# Recognition of a MazF family protein by a nanobody

The target is a protein of the MazF family, annotated as a transcriptional regulator.

Target sequence: MKFGTMYNQGDIVIVPFPFSDLSAIKQRPVLILSKDKDIKDSEDVITCGMTSYLKNAKYSIMIENKDLEIGYIPVKSRIKLDKIFTLDKKTIIKKVAKINKQTLEKVKKEFVNLI

Its binding site consists mostly of strands and adjoining loops. The target's strands supply the basic residues K26, R28, K80, K94 and K95, along with nonpolar surface at I14, P29 and V96. Its loops present S52 and Y53 in one stretch, and Y72, P74 and V75 in another.

The binder is a nanobody (VHH) of 119 residues, with this starting sequence: QVQLQESGGGLVQAGGSLRLSCAASGSISSFDQVGWYRQAPGKEREFVAAITRGGSTDYRDSVKGRFTISRDNAKNTVYLQMNSLKPEDTAVYYCAAPSLRGGEYSDYWGQGTQVTVSS

In silico complex, binder last:
């Protein structure tokens, strides 16, 4: 595995993440929220979770493959902007996609609504 | 464990056609989606086409109308018919079955087959 892969804001990455009951660790997609400069300058990145549960909820955005600039997600998903995590970049397993500019602007707008 | 094996790549003149095949060792009807991705030298891997369990299809805009994805469940195979090929279509083509179930991500990938389109 090459260390030092550059990540960008809007990347969808796979991370190891425990279930809420801590019974197992699974690979899960998260969206990188940190600005590109902060990603470069920090060991940590701010992320938010994603789910294949499609029922509409506050502070979430539906995405599908037309919302991606790069890569592919296997099913329609929701970005959960209220499920925020700071993660060490070294724990990222791989990048699978990047959301397009239009979708990133929707994400930023919805994220501000949390506060 | 599922294995995916691509075939049908090769060298073709611009304007020509190729048909790629992706044979699966397990039932392809058990996947949410099976699709084709490609990677040209020095570029990131990009989505080309996918077909869902229910038969819905999706395509990258630059290949729409030229490429057709299809599935034969009896032969456990997914096909990509590529018509009106352009030099820009030159890449290694991969068959893949990514999955997200219960929040858990997994994927299966083939080894790839080279497609080269000469001008």
């Amino acid at each position: 595995m090459k260390f030092g892969t550059m990540y960008n804001q809007g990347d969808i990455v796979i991370v190891p993440f425990p279930f809420s009951d801590l019974s197992a660790i699974k690979q899960r997609p998260v969206l990188i929220l940190s600005k590109d400069k902060d990603i470069k300058d920090s060991e940590d990145v701010i992320t938010c979770g994603m789910t294949s549960y499609l029922k509409n909820a506050k502070y979430s955005i539906m995405i599908e493959n037309k919302d991606l600039e790069i890569g592919y997600i296997p099913v329609k998903s929701r970005i959960k902007l209220d499920k925020i995590f700071t993660l060490d970049k070294k724990t990222i397993i791989k990048k699978v996609a990047k959301i397009n500019k239009q979708t990133l602007e929707k994400v930023k707008k919805e994220f501000v609504n949390l506060i | 464990q599922v294995q995916l094996q691509e075939s049908g790549g090769g060298l073709v003149q611009a304007g020509g056609s190729l048909r790629l095949s992706c044979a699966a060792s397990g039932s392809i009807s058990s996947f949410d989606q099976v699709g084709w991705y490609r990677q040209a030298p020095g570029k990131e891997r990009e989505f080309v086409a996918a077909i869902t369990r229910g038969g819905s299809t999706d395509y990258r805009d630059s290949v729409k109308g030229r490429f057709t994805i299809s599935r034969d469940n009896a032969k456990n195979t997914v096909y990509l018919q590529m018509n009106s090929l352009k030099p820009e279509d030159t890449a290694v083509y991969y068959c893949a079955a990514p999955s997200l179930r219960g929040g858990e991500y997994s994927d299966y990938w083939g080894q790839g087959t080279q497609v080269t389109v000469s001008s």

Numbering is sequential along each chain and follows no antibody scheme. Residues belong to the binder unless assigned to the target. Each mutant is made from the incumbent, the best design up to that point, and is compared with it. All structures and binding effects here are computed predictions, not experimental measurements.

## 1. L100E/R101D/D107E

Following L100E/R101D/D107E in CDR3, the target is predicted to be bound worse than by the starting design. In that design, L100 rests against target P29, S52, P74 and V75, D107 forms a salt bridge with target K94, and R101 has no lasting partner. The mutant cannot be placed reliably on the target. A charge in the leucine's largely nonpolar surroundings is a plausible cost, but the effects of the three replacements cannot be separated.

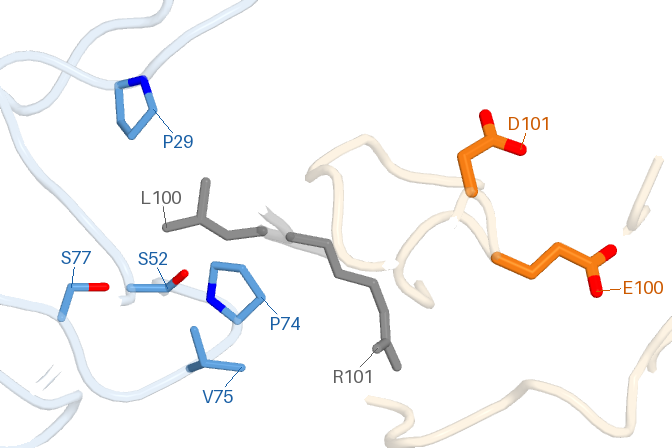
L100E and R101D overlaid on the earlier pose near target P29, S52, P74 and V75, with old side chains gray, new ones orange and target residues blue. Throughout, dashed lines are the polar contacts of just the one model drawn; the discussion ignores those that don't recur across predictions.

## 2. D107Q

The D107Q mutant shows far poorer predicted binding. Aspartate at this CDR3 position pairs with target K94, whereas the glutamine version yields no dependable model of the complex. Glutamine can form hydrogen bonds, but it is longer and uncharged. The size of the loss suggests that a short carboxylate facing this lysine helps anchor the loop.

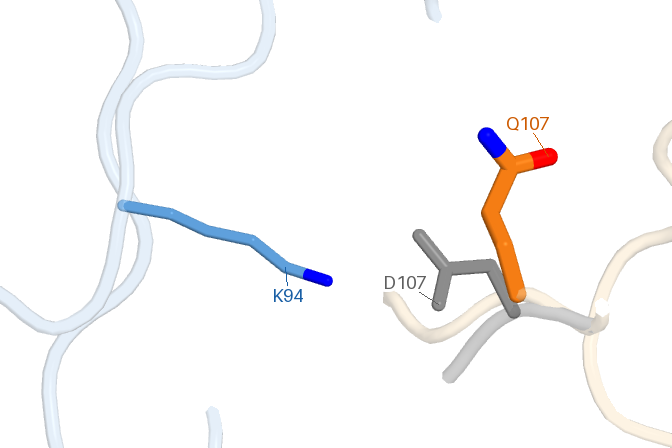
D107Q overlaid on the earlier pose, beside target K94.

## 3. Y105E

Mutant Y105E is classed by prediction as strongly affinity-lowering. The CDR3 tyrosine lies against target I14, Q27 and V96, and its backbone forms a hydrogen bond with that of target Q27. With glutamate, the binding geometry is uncertain. A carboxylate is a poor substitute for a ring covering aliphatic side chains, and losing that cover may also loosen the backbone pairing.

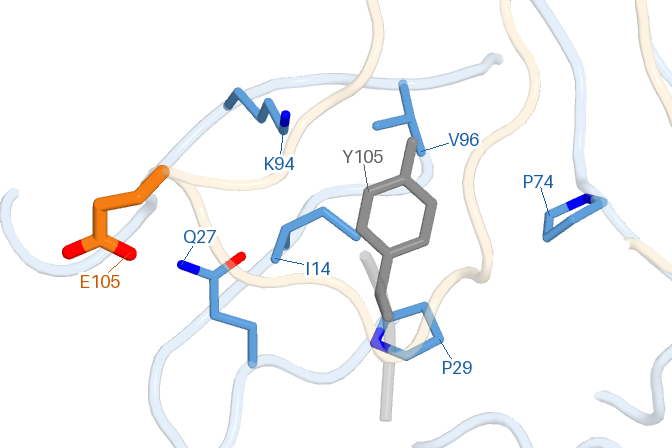
Y105E superimposed on the earlier pose, among target I14, Q27 and V96.

## 4. E104R

If E104R is made, binding to the target is likely to be poorer. E104, in CDR3, lies along target K26 and forms a salt bridge with it; no reliable arrangement emerges for the arginine mutant. The replacement brings a positive charge to an already basic surface, so repulsion is a reasonable explanation.

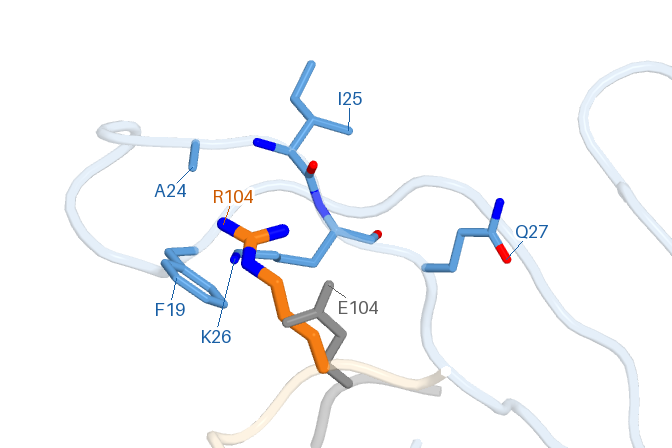
E104R placed on the earlier pose, next to target I25, K26 and Q27.

## 5. S99K/E104Y/D107V

Following S99K/E104Y/D107V, the target is expected to be held less well than by the incumbent. Of the original CDR3 residues, S99 only grazes target P74, while E104 and D107 pair with target K26 and K94, respectively. The mutant, whose placement is unresolved, loses both acids and gains a lysine. That shift probably suits the basic site poorly, although no single replacement can be blamed.

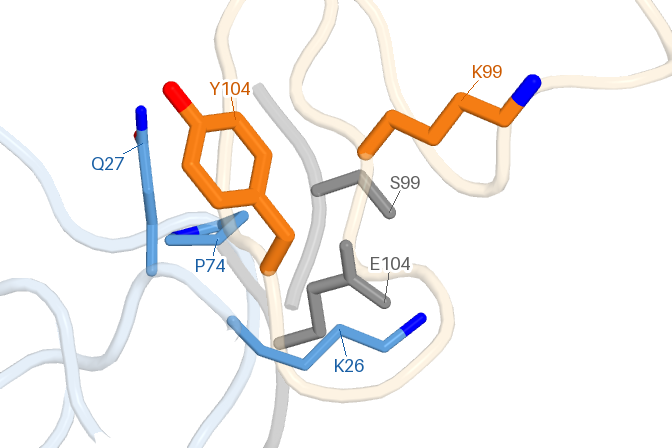
E104Y and S99K overlaid on the earlier pose, with target K26, Q27 and P74.

## 6. G102Q

The G102Q mutant shows poorer computed binding. G102 in CDR3 makes only glancing contact with target S52, and the mutant complex is too uncertain for contacts to be assigned. Glycine fits tight spaces and adopts backbone angles that other residues resist; either property could matter here. The starting design remains the incumbent.

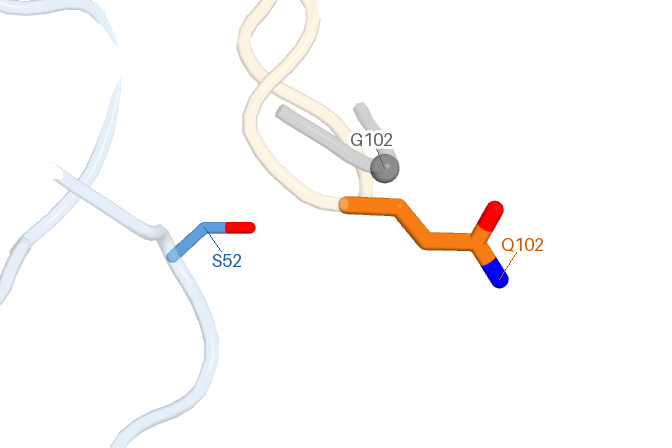
G102Q beside target S52.

## 7. P98S

Mutant P98S is predicted to be affinity-enhancing. Proline near the base of CDR3 sits against target Y72 and P74, whereas serine merely brushes target P74. Elsewhere, D32 in CDR1 gains contact with target P74, and hydrogen bonds involving the backbone form between L100 and target S52 and between G102 and target T51. The salt bridge from framework E44 to target K95 is lost.

Removing the constraint of the proline ring may let CDR3 settle more favorably, outweighing the lost contacts. The mutant becomes the incumbent, and P98S is carried forward.

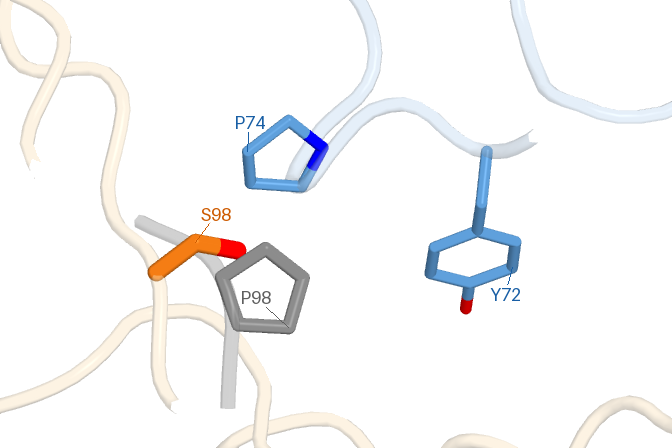
P98S with target Y72 and P74.

## 8. Q33F/G103D/E104D

If Q33F/G103D/E104D is made, binding is expected to improve. In CDR1, phenylalanine meets target Y72 and P74, as glutamine does. In CDR3, G103 skims the target around R28 and T51, whereas D103 forms a salt bridge with target K26. The shortened D104 still touches that lysine but gives up its own salt bridge.

An extra acid plausibly complements the basic surface, though this comparison alone cannot apportion the gain. All three replacements pass into the new incumbent.

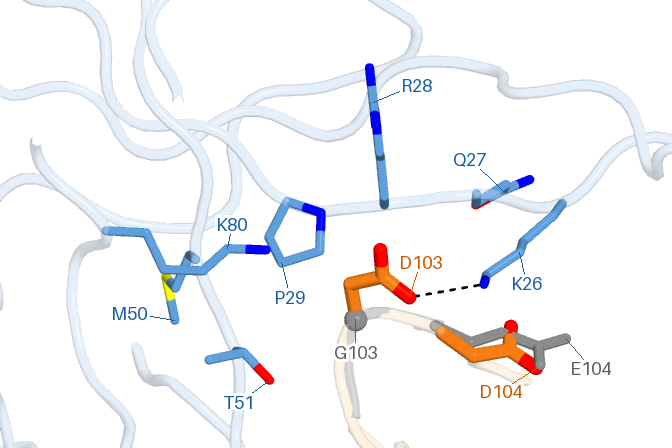
G103D and E104D near target K26, R28, T51 and K80.

## 9. G102V

Following G102V, the target is predicted to be bound far worse than by the incumbent. G102 now makes backbone hydrogen bonds with target T51 and S52, including a main-chain pairing with the latter. The valine mutant has no well-defined bound position. A side chain that branches next to the backbone probably disfavors the conformation needed for so close an approach.

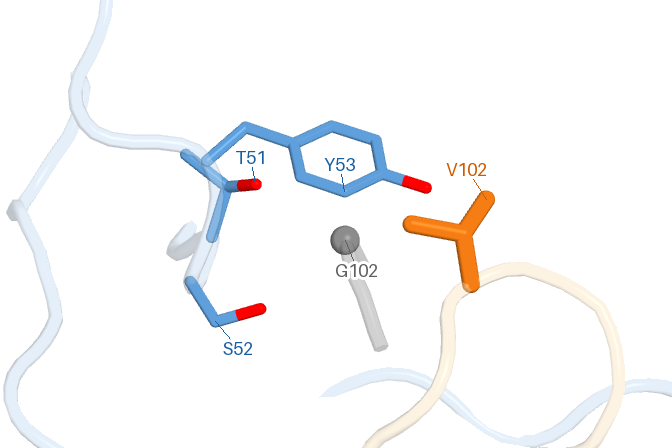
G102V superimposed on the earlier pose, by target T51, S52 and Y53.

## 10. D104Y

The D104Y mutant shows essentially unchanged binding in the model. Tyrosine leans on target K26 as aspartate does, while neighboring D103 gains a hydrogen bond to target T51 and a salt bridge with target K80. An acid at position 104 thus appears dispensable in this background, perhaps because D103 compensates. The incumbent keeps D104.

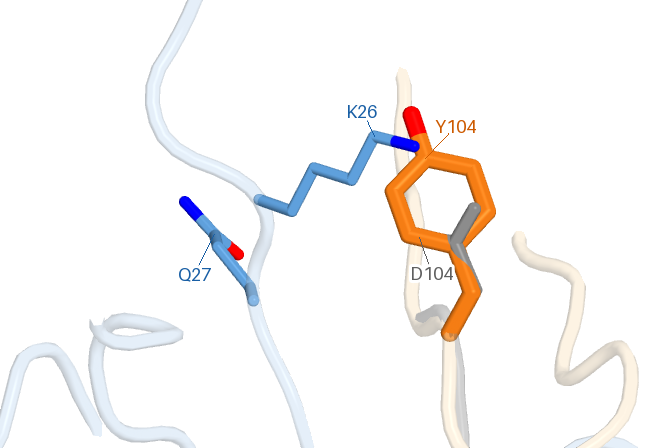
D104Y alongside target K26 and Q27.

## 11. D32N/L100I/D103N

Mutant D32N/L100I/D103N is computed to be strongly affinity-lowering. N32 preserves contact with target P74 and V75, and I100 keeps the leucine's partners. N103 exchanges the salt bridge to target K26 for contact with target R28 and hydrogen bonds to target T51 and K80. Meanwhile, D104 leaves target K26 to pair with target R28, and Y105 loses target P74.

Removing two negative charges and reshaping residue 100 could both contribute. The contacts, many of them retained or exchanged, do not readily explain so large a loss.

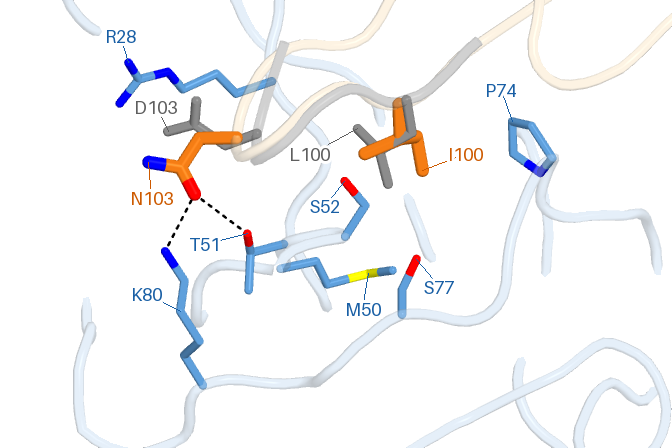
L100I and D103N among target R28, T51, S52, P74 and K80.

## 12. G102P

If G102P is made, binding is predicted to be far poorer. The glycine's backbone bonds to target T51 and S52 give way to a complex that cannot be modelled with confidence. Proline lacks an amide hydrogen and tightly restricts backbone rotation, both likely handicaps at a position that engages the target through its main chain.

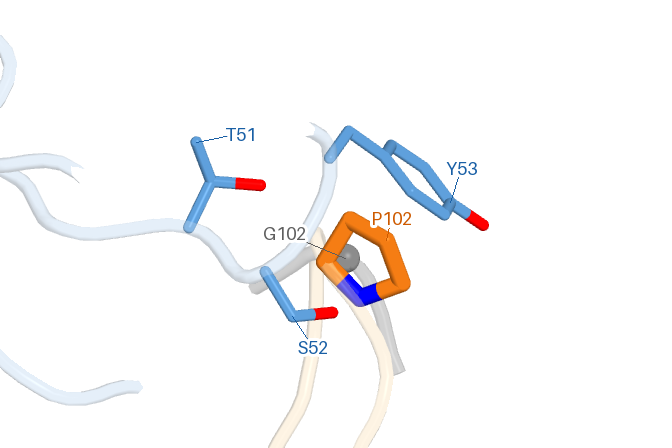
G102P placed on the earlier pose, with target T51, S52 and Y53.

## 13. F33P

Following F33P, the target is expected to be bound much more weakly. Phenylalanine reaches target Y72 and P74, but proline reaches only the tyrosine. D32 also loses target V75 and D104 loses target K26, although D103 gains contact with target R28. Proline may distort CDR1 as well as cover less surface, with effects that spread to CDR3.

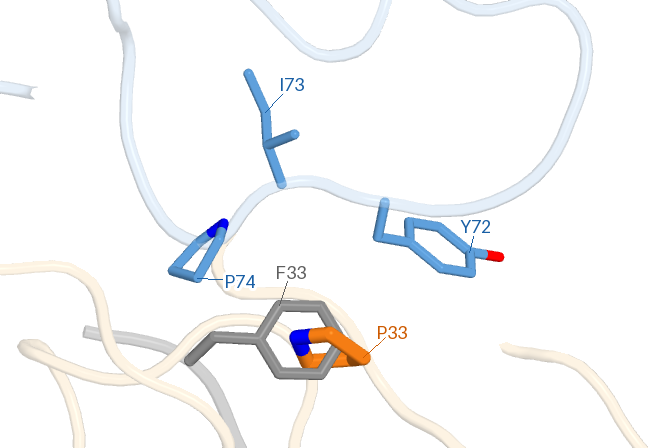
F33P next to target Y72, I73 and P74.

## 14. L100P/R101G/Y105N

The L100P/R101G/Y105N mutant shows far poorer modelled binding. In the incumbent, L100 contacts target P29, S52 and P74, and R101 lightly touches target S52 and Y53. Y105 covers target I14 and P74 while pairing with the backbone of target Q27.

No trustworthy placement is found for the mutant. It sheds two large packing groups and alters the loop's flexibility. The loss is consistent with that from Y105E, but cannot be assigned to position 105 alone.

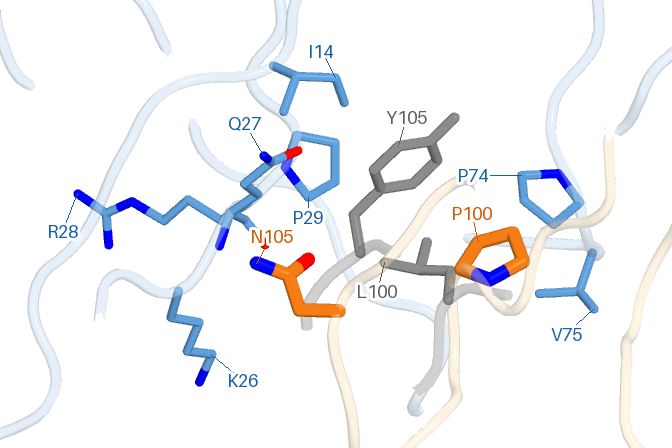
Y105N and L100P overlaid on the earlier pose, near target I14, Q27, P29 and P74.

## 15. F33Q

Mutant F33Q is predicted to be strongly affinity-enhancing. The restored glutamine touches target Y72 and P74 just as phenylalanine does, so the contacts do not explain the gain. A flexible polar side chain may simply fit beside this target loop more easily than a rigid ring.

This mutant becomes the incumbent, retaining P98S, G103D and E104D. The comparison implies that the advantage of mutant 8 comes from G103D/E104D taken together, and arises in spite of Q33F.

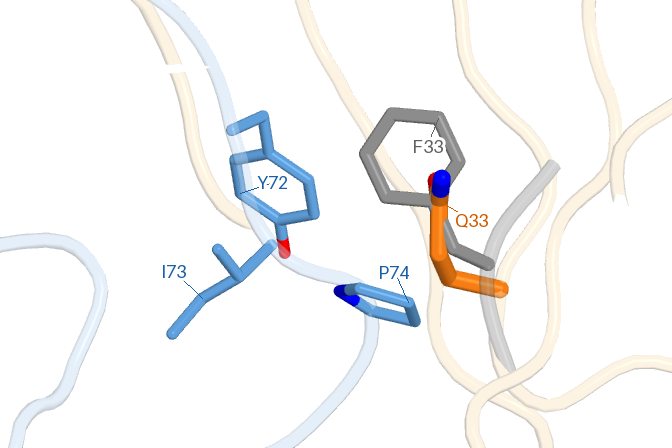
F33Q with target Y72, I73 and P74.

## 16. L100I

If L100I is made, binding is expected to be poorer. Isoleucine retains contact with target P29 and S52, including the backbone hydrogen bond to the serine, and adds target P74, which Y105 loses. D103 gains a hydrogen bond to target T51 and a salt bridge with target K80, and D104 gains a salt bridge with target K26.

These additions give no clear account of the decline. Branching closer to the backbone may strain the loop or displace Y105, a cost that extra contacts need not repay. Leucine stays.

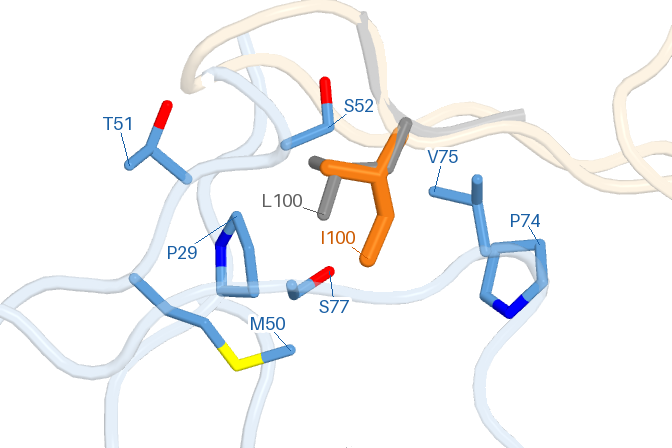
L100I among target P29, T51, S52 and P74.

## 17. G102Y

Following G102Y, the target is predicted to be bound less well than by the incumbent. Tyrosine preserves the backbone hydrogen bonds with target T51 and S52 and adds packing against target Y53. A side chain can therefore be accommodated, and lost contacts do not explain the result. Since glutamine, valine and proline also fare worse than glycine, a conformational penalty is a plausible common cause.

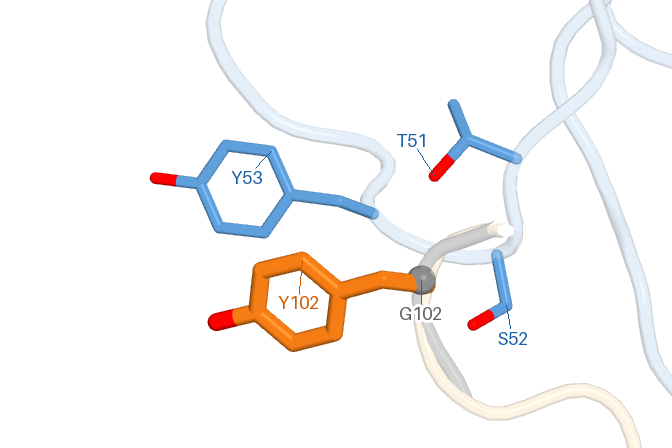
G102Y beside target T51, S52 and Y53.

## 18. D103Q

The D103Q mutant shows about the same predicted binding. In the current incumbent, D103 lies against target R28 and forms its salt bridge there. Glutamine keeps the contact without the charge pairing and forms a hydrogen bond to target K80, while D104 gains a salt bridge with target K26. These exchanges appear to balance, and D103 is retained.

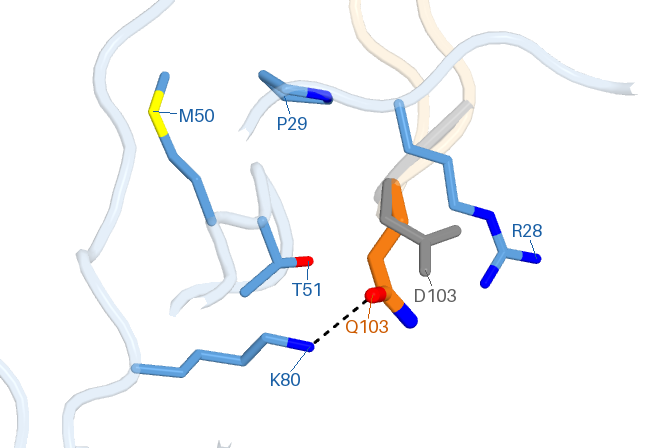
D103Q near target R28, T51 and K80.

## The best design and what the target favors

The best design overall is mutant 15, which differs from the start by P98S/G103D/E104D. It is predicted to bind far better than the starting design, and its interface is modelled with confidence.

Final sequence: QVQLQESGGGLVQAGGSLRLSCAASGSISSFDQVGWYRQAPGKEREFVAAITRGGSTDYRDSVKGRFTISRDNAKNTVYLQMNSLKPEDTAVYYCAASSLRGDDYSDYWGQGTQVTVSS

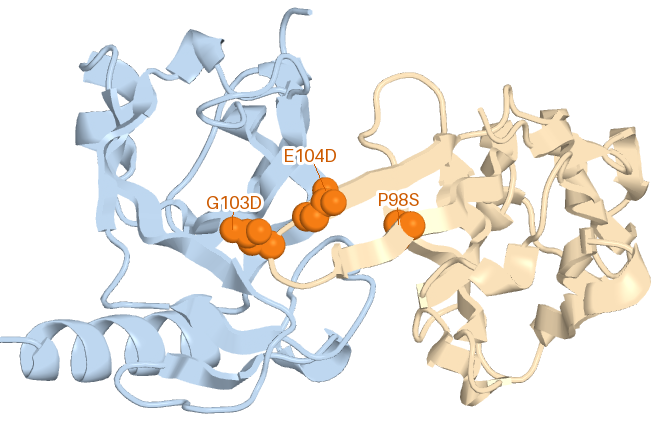
The whole final complex, with the target pale blue, the binder pale orange and the side chains that differ from the start as orange spheres.

The predictions favor a CDR3 that combines backbone hydrogen bonding with well-placed side chains. Leucine suits position 100, against target P29 and S52, and glycine suits 102, beside target T51 and S52. Tyrosine at 105 covers target I14 and P74 while pairing with the backbone of target Q27, and aspartate at 107 meets target K94. Serine is preferred to proline at 98, possibly because it frees the loop.

Positions 103 and 104 face target R28 and K26. A pair of aspartates serves well, although either glutamine at 103 or tyrosine at 104 is tolerated when the other position stays acidic. The target loop bearing Y72, P74 and V75 is held by D32 and Q33, with glutamine clearly favored over phenylalanine. Framework F47 and the CDR2 residues A50 and D58 also contact target Y72, but their preferences are untested.

The predictions argue against arginine at 104, proline at 33, isoleucine at 100 and every side chain tried at 102. They also disfavor giving up the aromatic ring at 105 or the negative charge at 107.